# Shaping a nanobody against a bacterial NIPSNAP domain protein

The starting design is a 113-residue nanobody that lays its three binding loops across the helices and neighbouring strands of a bacterial NIPSNAP domain-containing protein.

Target: MIYELREYRIKPGCLQEFVRFMDEELLPFQASKGVTVVGSFTVPQDPSRYVWIRAFANERERERICQAVYGSSEWEERFGPKCDELMEAQGLQVSLLEPTPGSRLQ

Starting binder: EVQLVESGGGVVQPGGSLRLSCVASRIDSGFDFRAWYRQTPGNQRDWLATIVYENESKYADSVKGRFTVSRDNAKNTVYLQMNSLRPEDTALYYCRDLYIGYWGQGTLVTVSS

Structure prediction before any mutation:
Amino acid sequence: MIYELREYRIKPGCLQEFVRFMDEELLPFQASKGVTVVGSFTVPQDPSRYVWIRAFANERERERICQAVYGSSEWEERFGPKCDELMEAQGLQVSLLEPTPGSRLQ
Amino acid sequence: EVQLVESGGGVVQPGGSLRLSCVASRIDSGFDFRAWYRQTPGNQRDWLATIVYENESKYADSVKGRFTVSRDNAKNTVYLQMNSLRPEDTALYYCRDLYIGYWGQGTLVTVSS
Repeated sequence: MIYELREYRIKPGCLQEFVRFMDEELLPFQASKGVTVVGSFTVPQDPSRYVWIRAFANERERERICQAVYGSSEWEERFGPKCDELMEAQGLQVSLLEPTPGSRLQ
Repeated sequence: EVQLVESGGGVVQPGGSLRLSCVASRIDSGFDFRAWYRQTPGNQRDWLATIVYENESKYADSVKGRFTVSRDNAKNTVYLQMNSLRPEDTALYYCRDLYIGYWGQGTLVTVSS
């Protein structure tokens, strides 16, 4: 499995709306395209941060699935714009992760 | 950090053409999913065109047939060729990396007689 750690900076006062949007709309949409949603989190001491992890079986599947998500009309017309409404500009950081041999996530 | 720099904006008469460039400092995830947007004062940014991996492209109806997105992978550059420009195409044009959500600073296009 290949894992992506995604860290978002959320505009002041927008965290609860963003969490609802992710839980009810964006994460289900990504899952419908083949993304495995590992988990989604807030940071208790920092209401400007949202963190989630998605996974893919391998690099070929990550490429195929990302093309399906970001090339979709739903992304261009709805999900992208909603993220822009609630997130800070340049507020996304992505780290590509691989499990260590001892990880319970493989 | 990834930076996107747009260029090629300017002043052009109706019916004219411009080519915009968007240079990325690097492509962090190994994917290059870029899109063009534009914005007029007081309005949200409007999606125009997207180019995804393997040169698949999509266009908003308002620009289909007039604008073409392309890329040069050796230069980490995406282009927007704009033809048959109209006064309503006057806007600040932005490039965006869809995978990491980053925006460029924008380049101004003015279409006036």

Every structure and binding outcome here comes from prediction rather than measurement. Numbering runs sequentially along each chain, not by an antibody scheme.

In CDR1, binder F31 and F33 rest along the target helix from R62 to Y70. In CDR2, binder K58 pairs with target E76. In CDR3, binder R96 pairs with target D84, while binder Y99 hydrogen-bonds to target E4 and R62. Each step makes swaps in the baseline, the best design so far.

## Step 1: F31W+V52H

What verdict describes the predicted effect of F31W+V52H on binding? Decline. Binder F31 lies against target R62, E63 and C66, while binder V52 only grazes target G71. Tryptophan may crowd the helix, but the variant has no reliable pose to check.

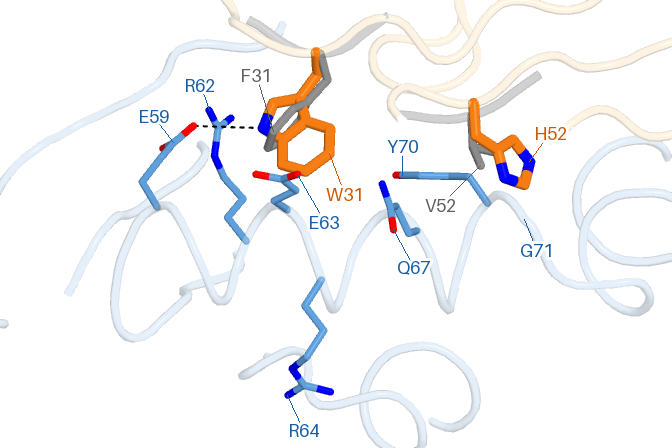
F31W+V52H near target R62, E63 and G71, with old side chains gray, new ones orange and target residues blue. Only one of the repeated predictions is pictured each time, with dashes for its possible hydrogen bonds; the text counts only contacts that most of the models share.

## Step 2: Y99R+Y102D

Say we build in Y99R+Y102D: gain, loss or no real change? A predicted loss. The tyrosines cover target C66, Y70, L92 and V94, among others. The variant cannot be placed with confidence, but charged replacements plausibly suit these largely nonpolar surfaces poorly.

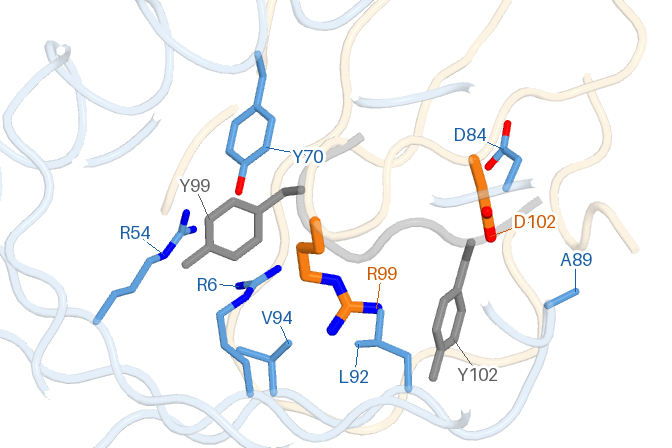
Y99R+Y102D near target R6, Y70, L92 and V94.

## Step 3: Y53T+L98V

Is binding lost with Y53T+L98V? No, it is predicted to be roughly preserved, and the baseline stays. Binder Y53 leans on target E63 and Q67, and binder L98 on target Y70. The new pose is uncertain, so contacts cannot explain why smaller side chains are tolerated.

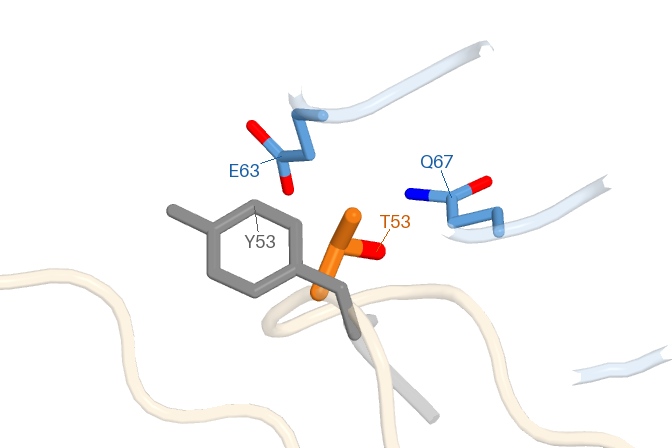
Y53T beside target E63 and Q67.

## Step 4: F33V+K58R

Suppose F33V+K58R is introduced: what happens to binding? It is predicted to improve, and both swaps enter the baseline.

Valine keeps the phenylalanine's contact with target Y70 but gives up C66 and Q67. Arginine keeps the lysine's hydrogen bond to the target G71 backbone but not its salt bridge to E76. Binder Y102 also slips off target L92. These losses do not explain the gain, though valine may fit the helix more easily.

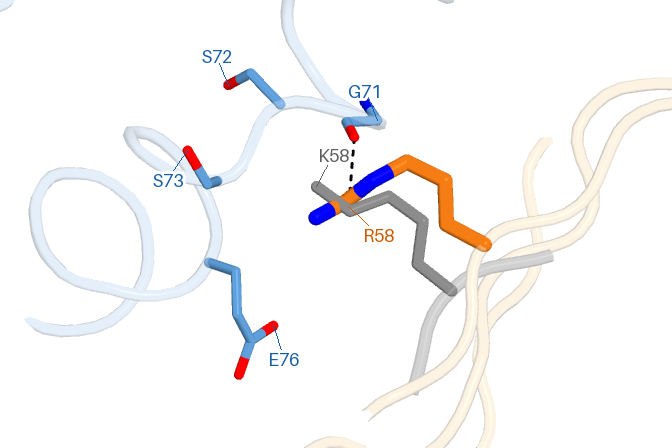
K58R near target G71, S72, S73 and E76.

## Step 5: Y53H+Y99L

Might Y53H+Y99L make a weaker binder? Yes, a much weaker one in the prediction. Binder Y53 rests on target Q67, and binder Y99 hydrogen-bonds to target E4 and R62. No dependable pose emerges, but a leucine side chain cannot form those bonds, which may contribute.

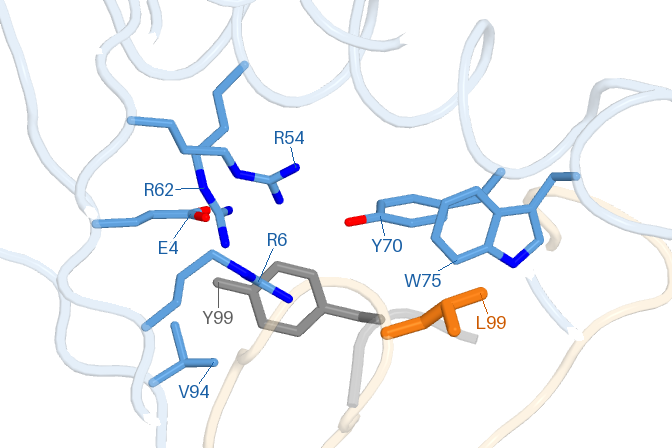
Y99L among target E4, R6, R62 and Y70.

## Step 6: L98A+Y102W

What is predicted for binding with L98A+Y102W? Decline. Alanine scarcely reaches target Y70, which leucine packs against. Tryptophan stays on target Q90, and the hydrogen bond moves from the backbone of target L92 to that of Q90. Either change could carry the cost.

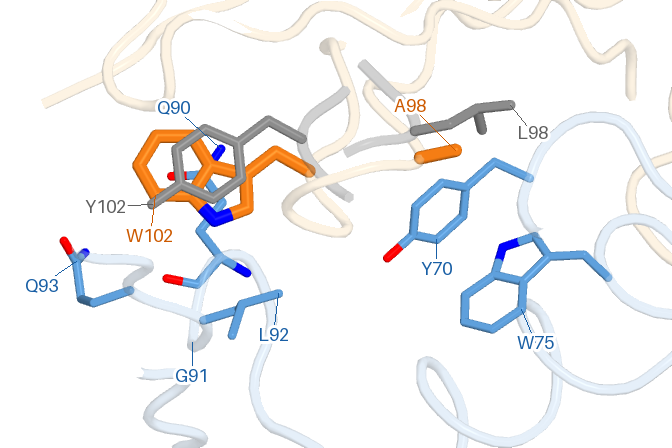
L98A+Y102W near target Y70, W75, Q90 and L92.

## Step 7: V33P+Y99F

Say we make V33P+Y99F: does binding gain, lose or hold? The prediction is a large loss, with no trustworthy pose. Proline may distort the binder's backbone where valine meets target Y70. Phenylalanine lacks the hydroxyl that tyrosine offers to target E4 and R62.

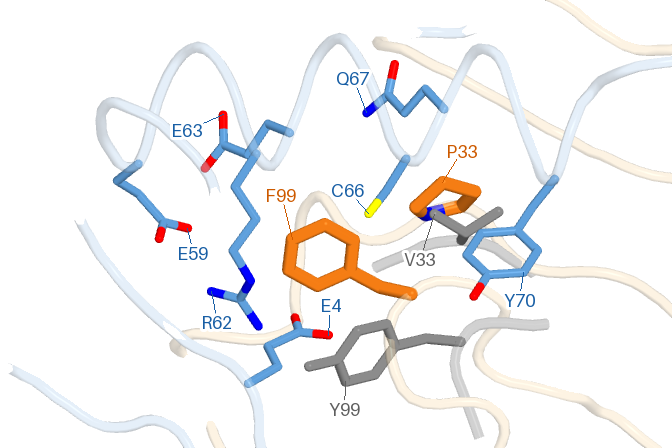
V33P+Y99F near target E4, R62, C66 and Y70.

## Step 8: F31V+G101R

Is binding lost with F31V+G101R? No, a large gain is predicted, and both swaps join the baseline.

Valine retains the phenylalanine's packing on target E63 and C66, though not R62. Where glycine makes no lasting contact, arginine forms a salt bridge with target D84 and lies against L92. Binder W103 loses its backbone bond to target Q90. The new charge pair is a plausible cause, but valine may share the credit.

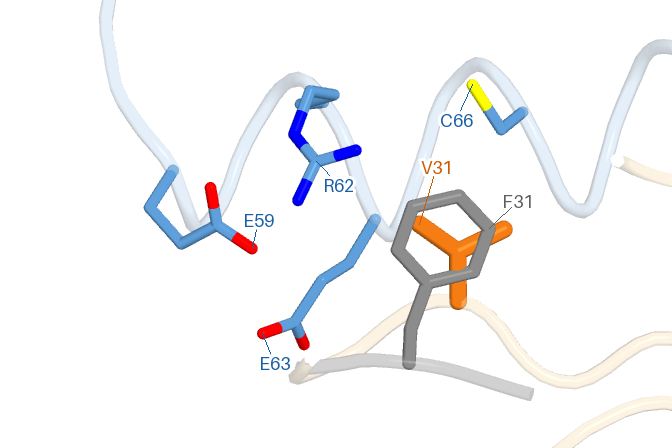
F31V beside target E59, R62, E63 and C66.

## Step 9: D28E+G30N

What would happen to binding with D28E+G30N? It is predicted to weaken sharply, in a different pose. Both original residues only brush the target. Glutamate now grazes target L92, while asparagine contacts target R62 and V94. The loop may depend on glycine's backbone freedom.

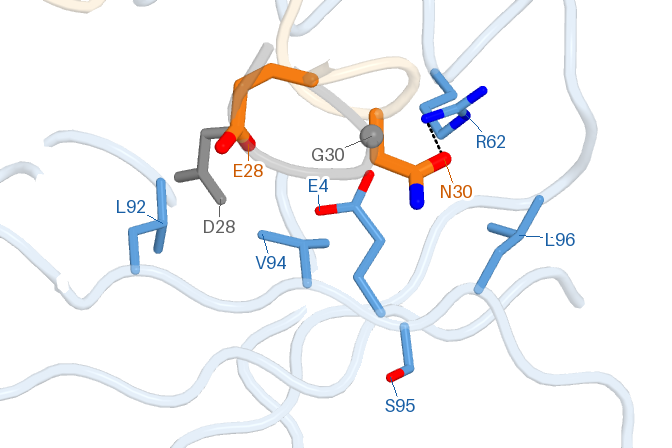
D28E+G30N near target R62, L92 and V94, with the old binder laid onto the new pose.

## Step 10: D28Y+Y99H

Could D28Y+Y99H weaken the binder? Yes, greatly, according to the prediction. The binder docks differently, with its new Y28 reaching target Q90 and L92. Histidine bonds to target R6 and touches Y70, but lacks the tyrosine's bonds to target E4 and R62, which may anchor the baseline pose.

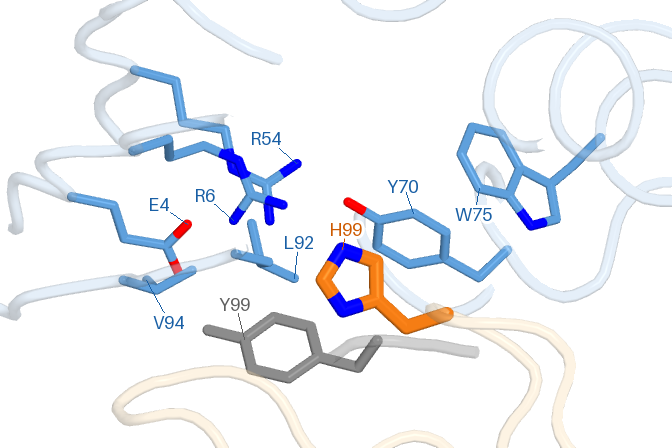
Y99H among target E4, R6 and Y70.

## Step 11: G30E+V33L

Which word sums up predicted binding after G30E+V33L? Decline. Leucine touches target Q67 and Y70, as valine does in this baseline. Glutamate, unlike glycine, presses a negative charge against target E59 and E63, and binder S29 loses its backbone bond to target R62. Repulsion or a less flexible loop could be responsible.

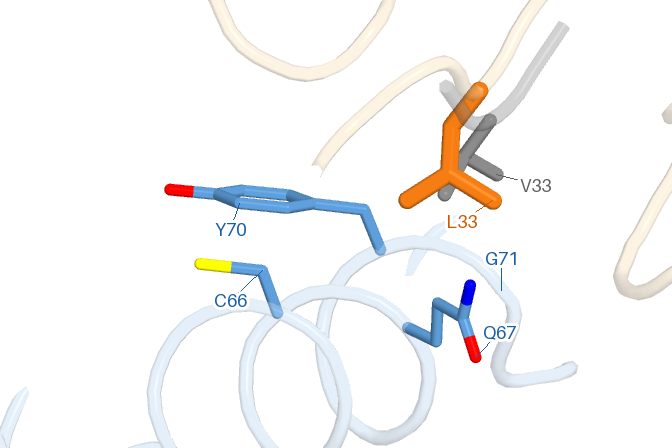
V33L beside target C66, Q67, Y70 and G71.

## Step 12: S29N+L98A

Say we introduce S29N+L98A: gain, loss or neither? A large predicted loss. Asparagine gives up the serine's backbone bond to target R62 and only skims the helix. Alanine still touches target Y70, though with less nonpolar surface than leucine. Both may matter.

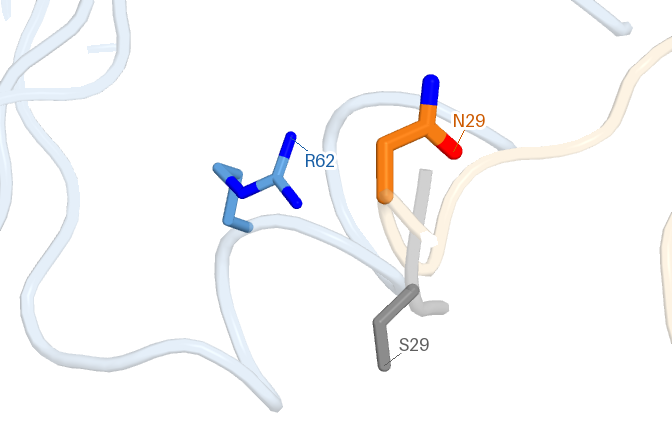
S29N beside target R62.

## Step 13: L98V+R101H

Does L98V+R101H cost binding? Yes, predicted binding declines. Valine stays on target Y70. Histidine nestles among target W75, C83, M87 and L92 but loses the arginine's salt bridge to D84. Binder Y102 and W103 regain contact with target Q90, yet the added contacts apparently fail to compensate.

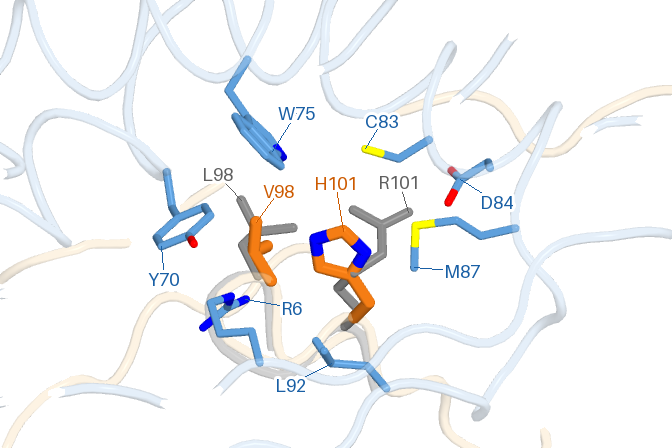
L98V+R101H near target Y70, W75, D84 and M87.

## Step 14: V33I+I100E

Suppose the binder carries V33I+I100E: how does it fare? Predicted binding falls steeply, and the pose is unresolved. Binder V33 sits against target Q67 and Y70, while binder I100 hardly meets target L92. Extra bulk at the helix or an acid beside binder R101 could interfere, but both are guesses.

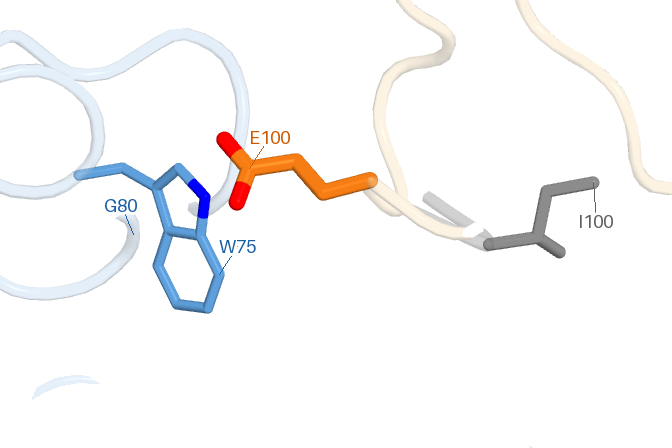
I100E near target W75 and G80, with the variant laid onto the earlier design's pose.

## Step 15: V52L+I100N

Might V52L+I100N make a weaker binder? It is predicted to be stronger, in fact, and becomes the baseline.

Leucine packs against target Q67, which valine only brushes. Asparagine, like isoleucine, merely grazes target L92. The backbones of binder G30 and Y53 gain bonds to target Q67, and binder S29 trades its bond to target R62 for one to E63. Binder Y99 loses its backbone bond to target R6. A closer fit around target Q67 may explain the gain.

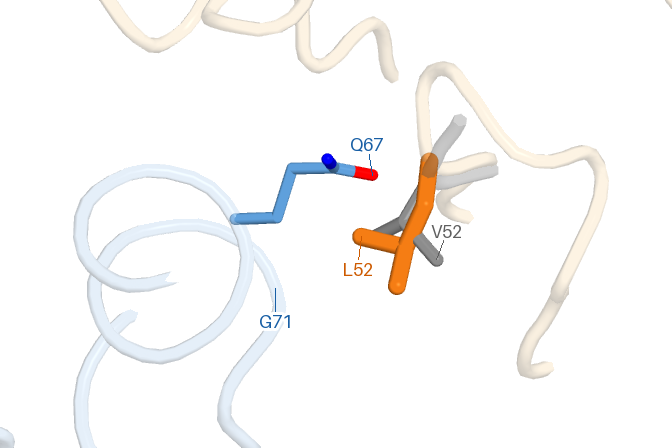
V52L beside target Q67 and G71.

## Step 16: T50A+Y99Q

How does predicted binding respond to T50A+Y99Q? Decline, and a steep one. Alanine loses the threonine's faint contacts. Glutamine keeps target Y70 but none of the tyrosine's hold on E4, R62 or C66. The pose shifts, and new bonds to target W75 and R6 seem not to offset others lost at E63, Q67 and S72.

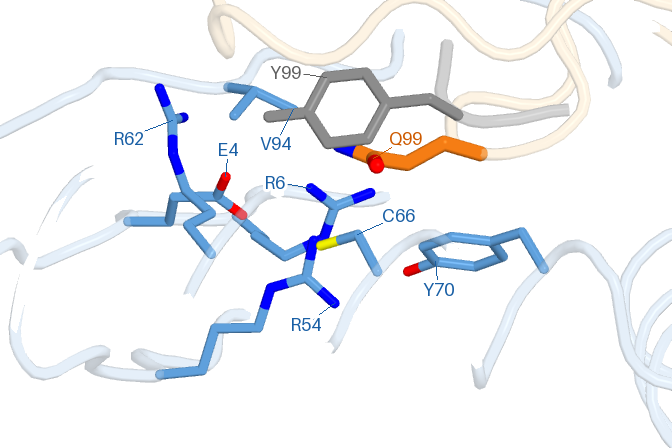
Y99Q among target E4, R62, C66 and Y70.

## Step 17: S29V+V31I

Say we try S29V+V31I: gain, loss or little change? A large predicted loss. Isoleucine touches the same target residues as binder V31. Valine at binder position 29, however, cannot replace the serine's hydrogen bonds to target E59 and E63, and binder G30 loses its bond to target Q67. The missing hydroxyl is the likelier cause.

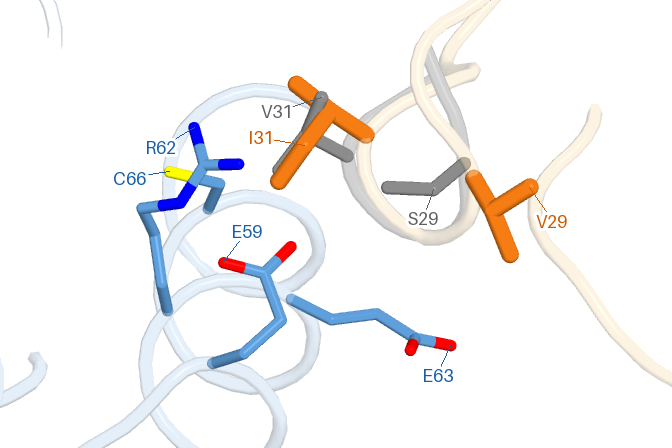
S29V+V31I near target E59, R62, E63 and C66.

## Step 18: L52I+Y99F

Is binding lost with L52I+Y99F? Yes, it is predicted to drop sharply. Phenylalanine keeps the ring on target C66 and Y70 but loses the bonds to E4 and R62, suggesting that the hydroxyl matters. Isoleucine keeps target Q67 and adds G71, yet bonds to target E63 and Q67 disappear, so it may share the blame.

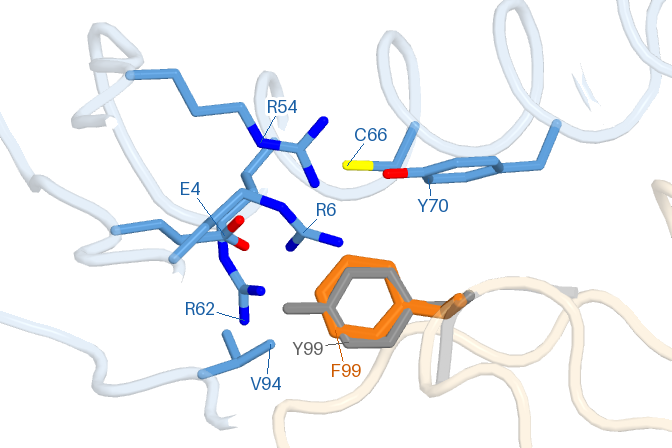
Y99F among target E4, R62, C66 and Y70.

## Step 19: L98S+R101H

What happens to binding if L98S+R101H is introduced? It is expected to weaken greatly. Serine still meets target Y70 but is small and polar, and histidine again trades the salt bridge with target D84 for packing. Contacts elsewhere are both gained and lost. The drop exceeds that in step 13, perhaps because of serine, though the baselines differ.

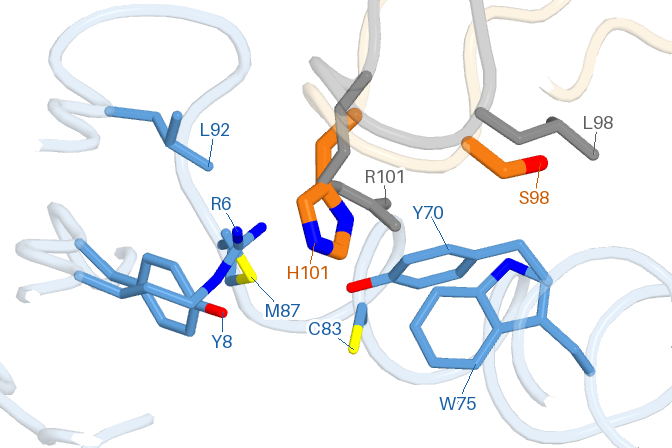
L98S+R101H near target Y70, W75, C83 and M87.

## The best design

The baseline from step 15 is the best overall. It carries F31V+F33V+V52L+K58R+I100N+G101R, has a confidently modelled interface and is predicted to bind far better than the start.

Final binder: EVQLVESGGGVVQPGGSLRLSCVASRIDSGVDVRAWYRQTPGNQRDWLATILYENESRYADSVKGRFTVSRDNAKNTVYLQMNSLRPEDTALYYCRDLYNRYWGQGTLVTVSS

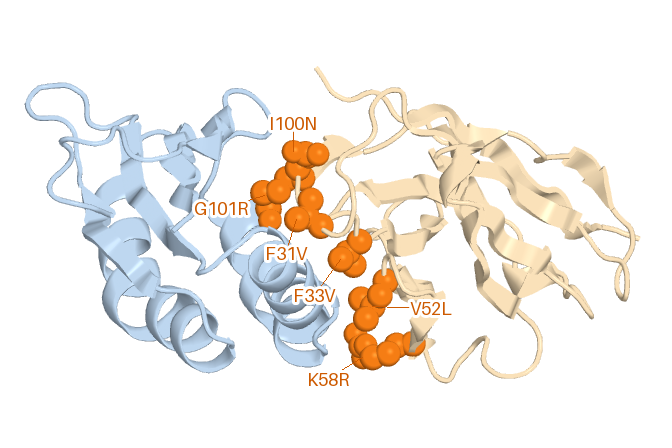
The final complex, with the target pale blue, the binder pale orange and side chains that differ from the start as orange spheres.

## What this target wants

Every swap comes paired with another, so preferences at single positions are inferences.

In the binder's CDR3, the predictions favor tyrosine at 99, with its ring on target C66 and Y70 and its hydroxyl bonded to target E4 and R62. Every variant that replaces it fares worse. They also favor leucine at binder position 98 against target Y70, and arginine at 101 joining binder R96 at target D84.

Along the target helix, the predictions favor compact valines at binder positions 31 and 33, and leucine at 52 against target Q67. Binder S29 supplies a small hydrogen-bond donor for target E59 and E63, with the flexible binder G30 beside it.

The predictions argue against acids at binder positions 30 and 100, side chains bulkier than valine at 31 and 33, very small ones at 98, and giving up the charge at 101 for extra packing.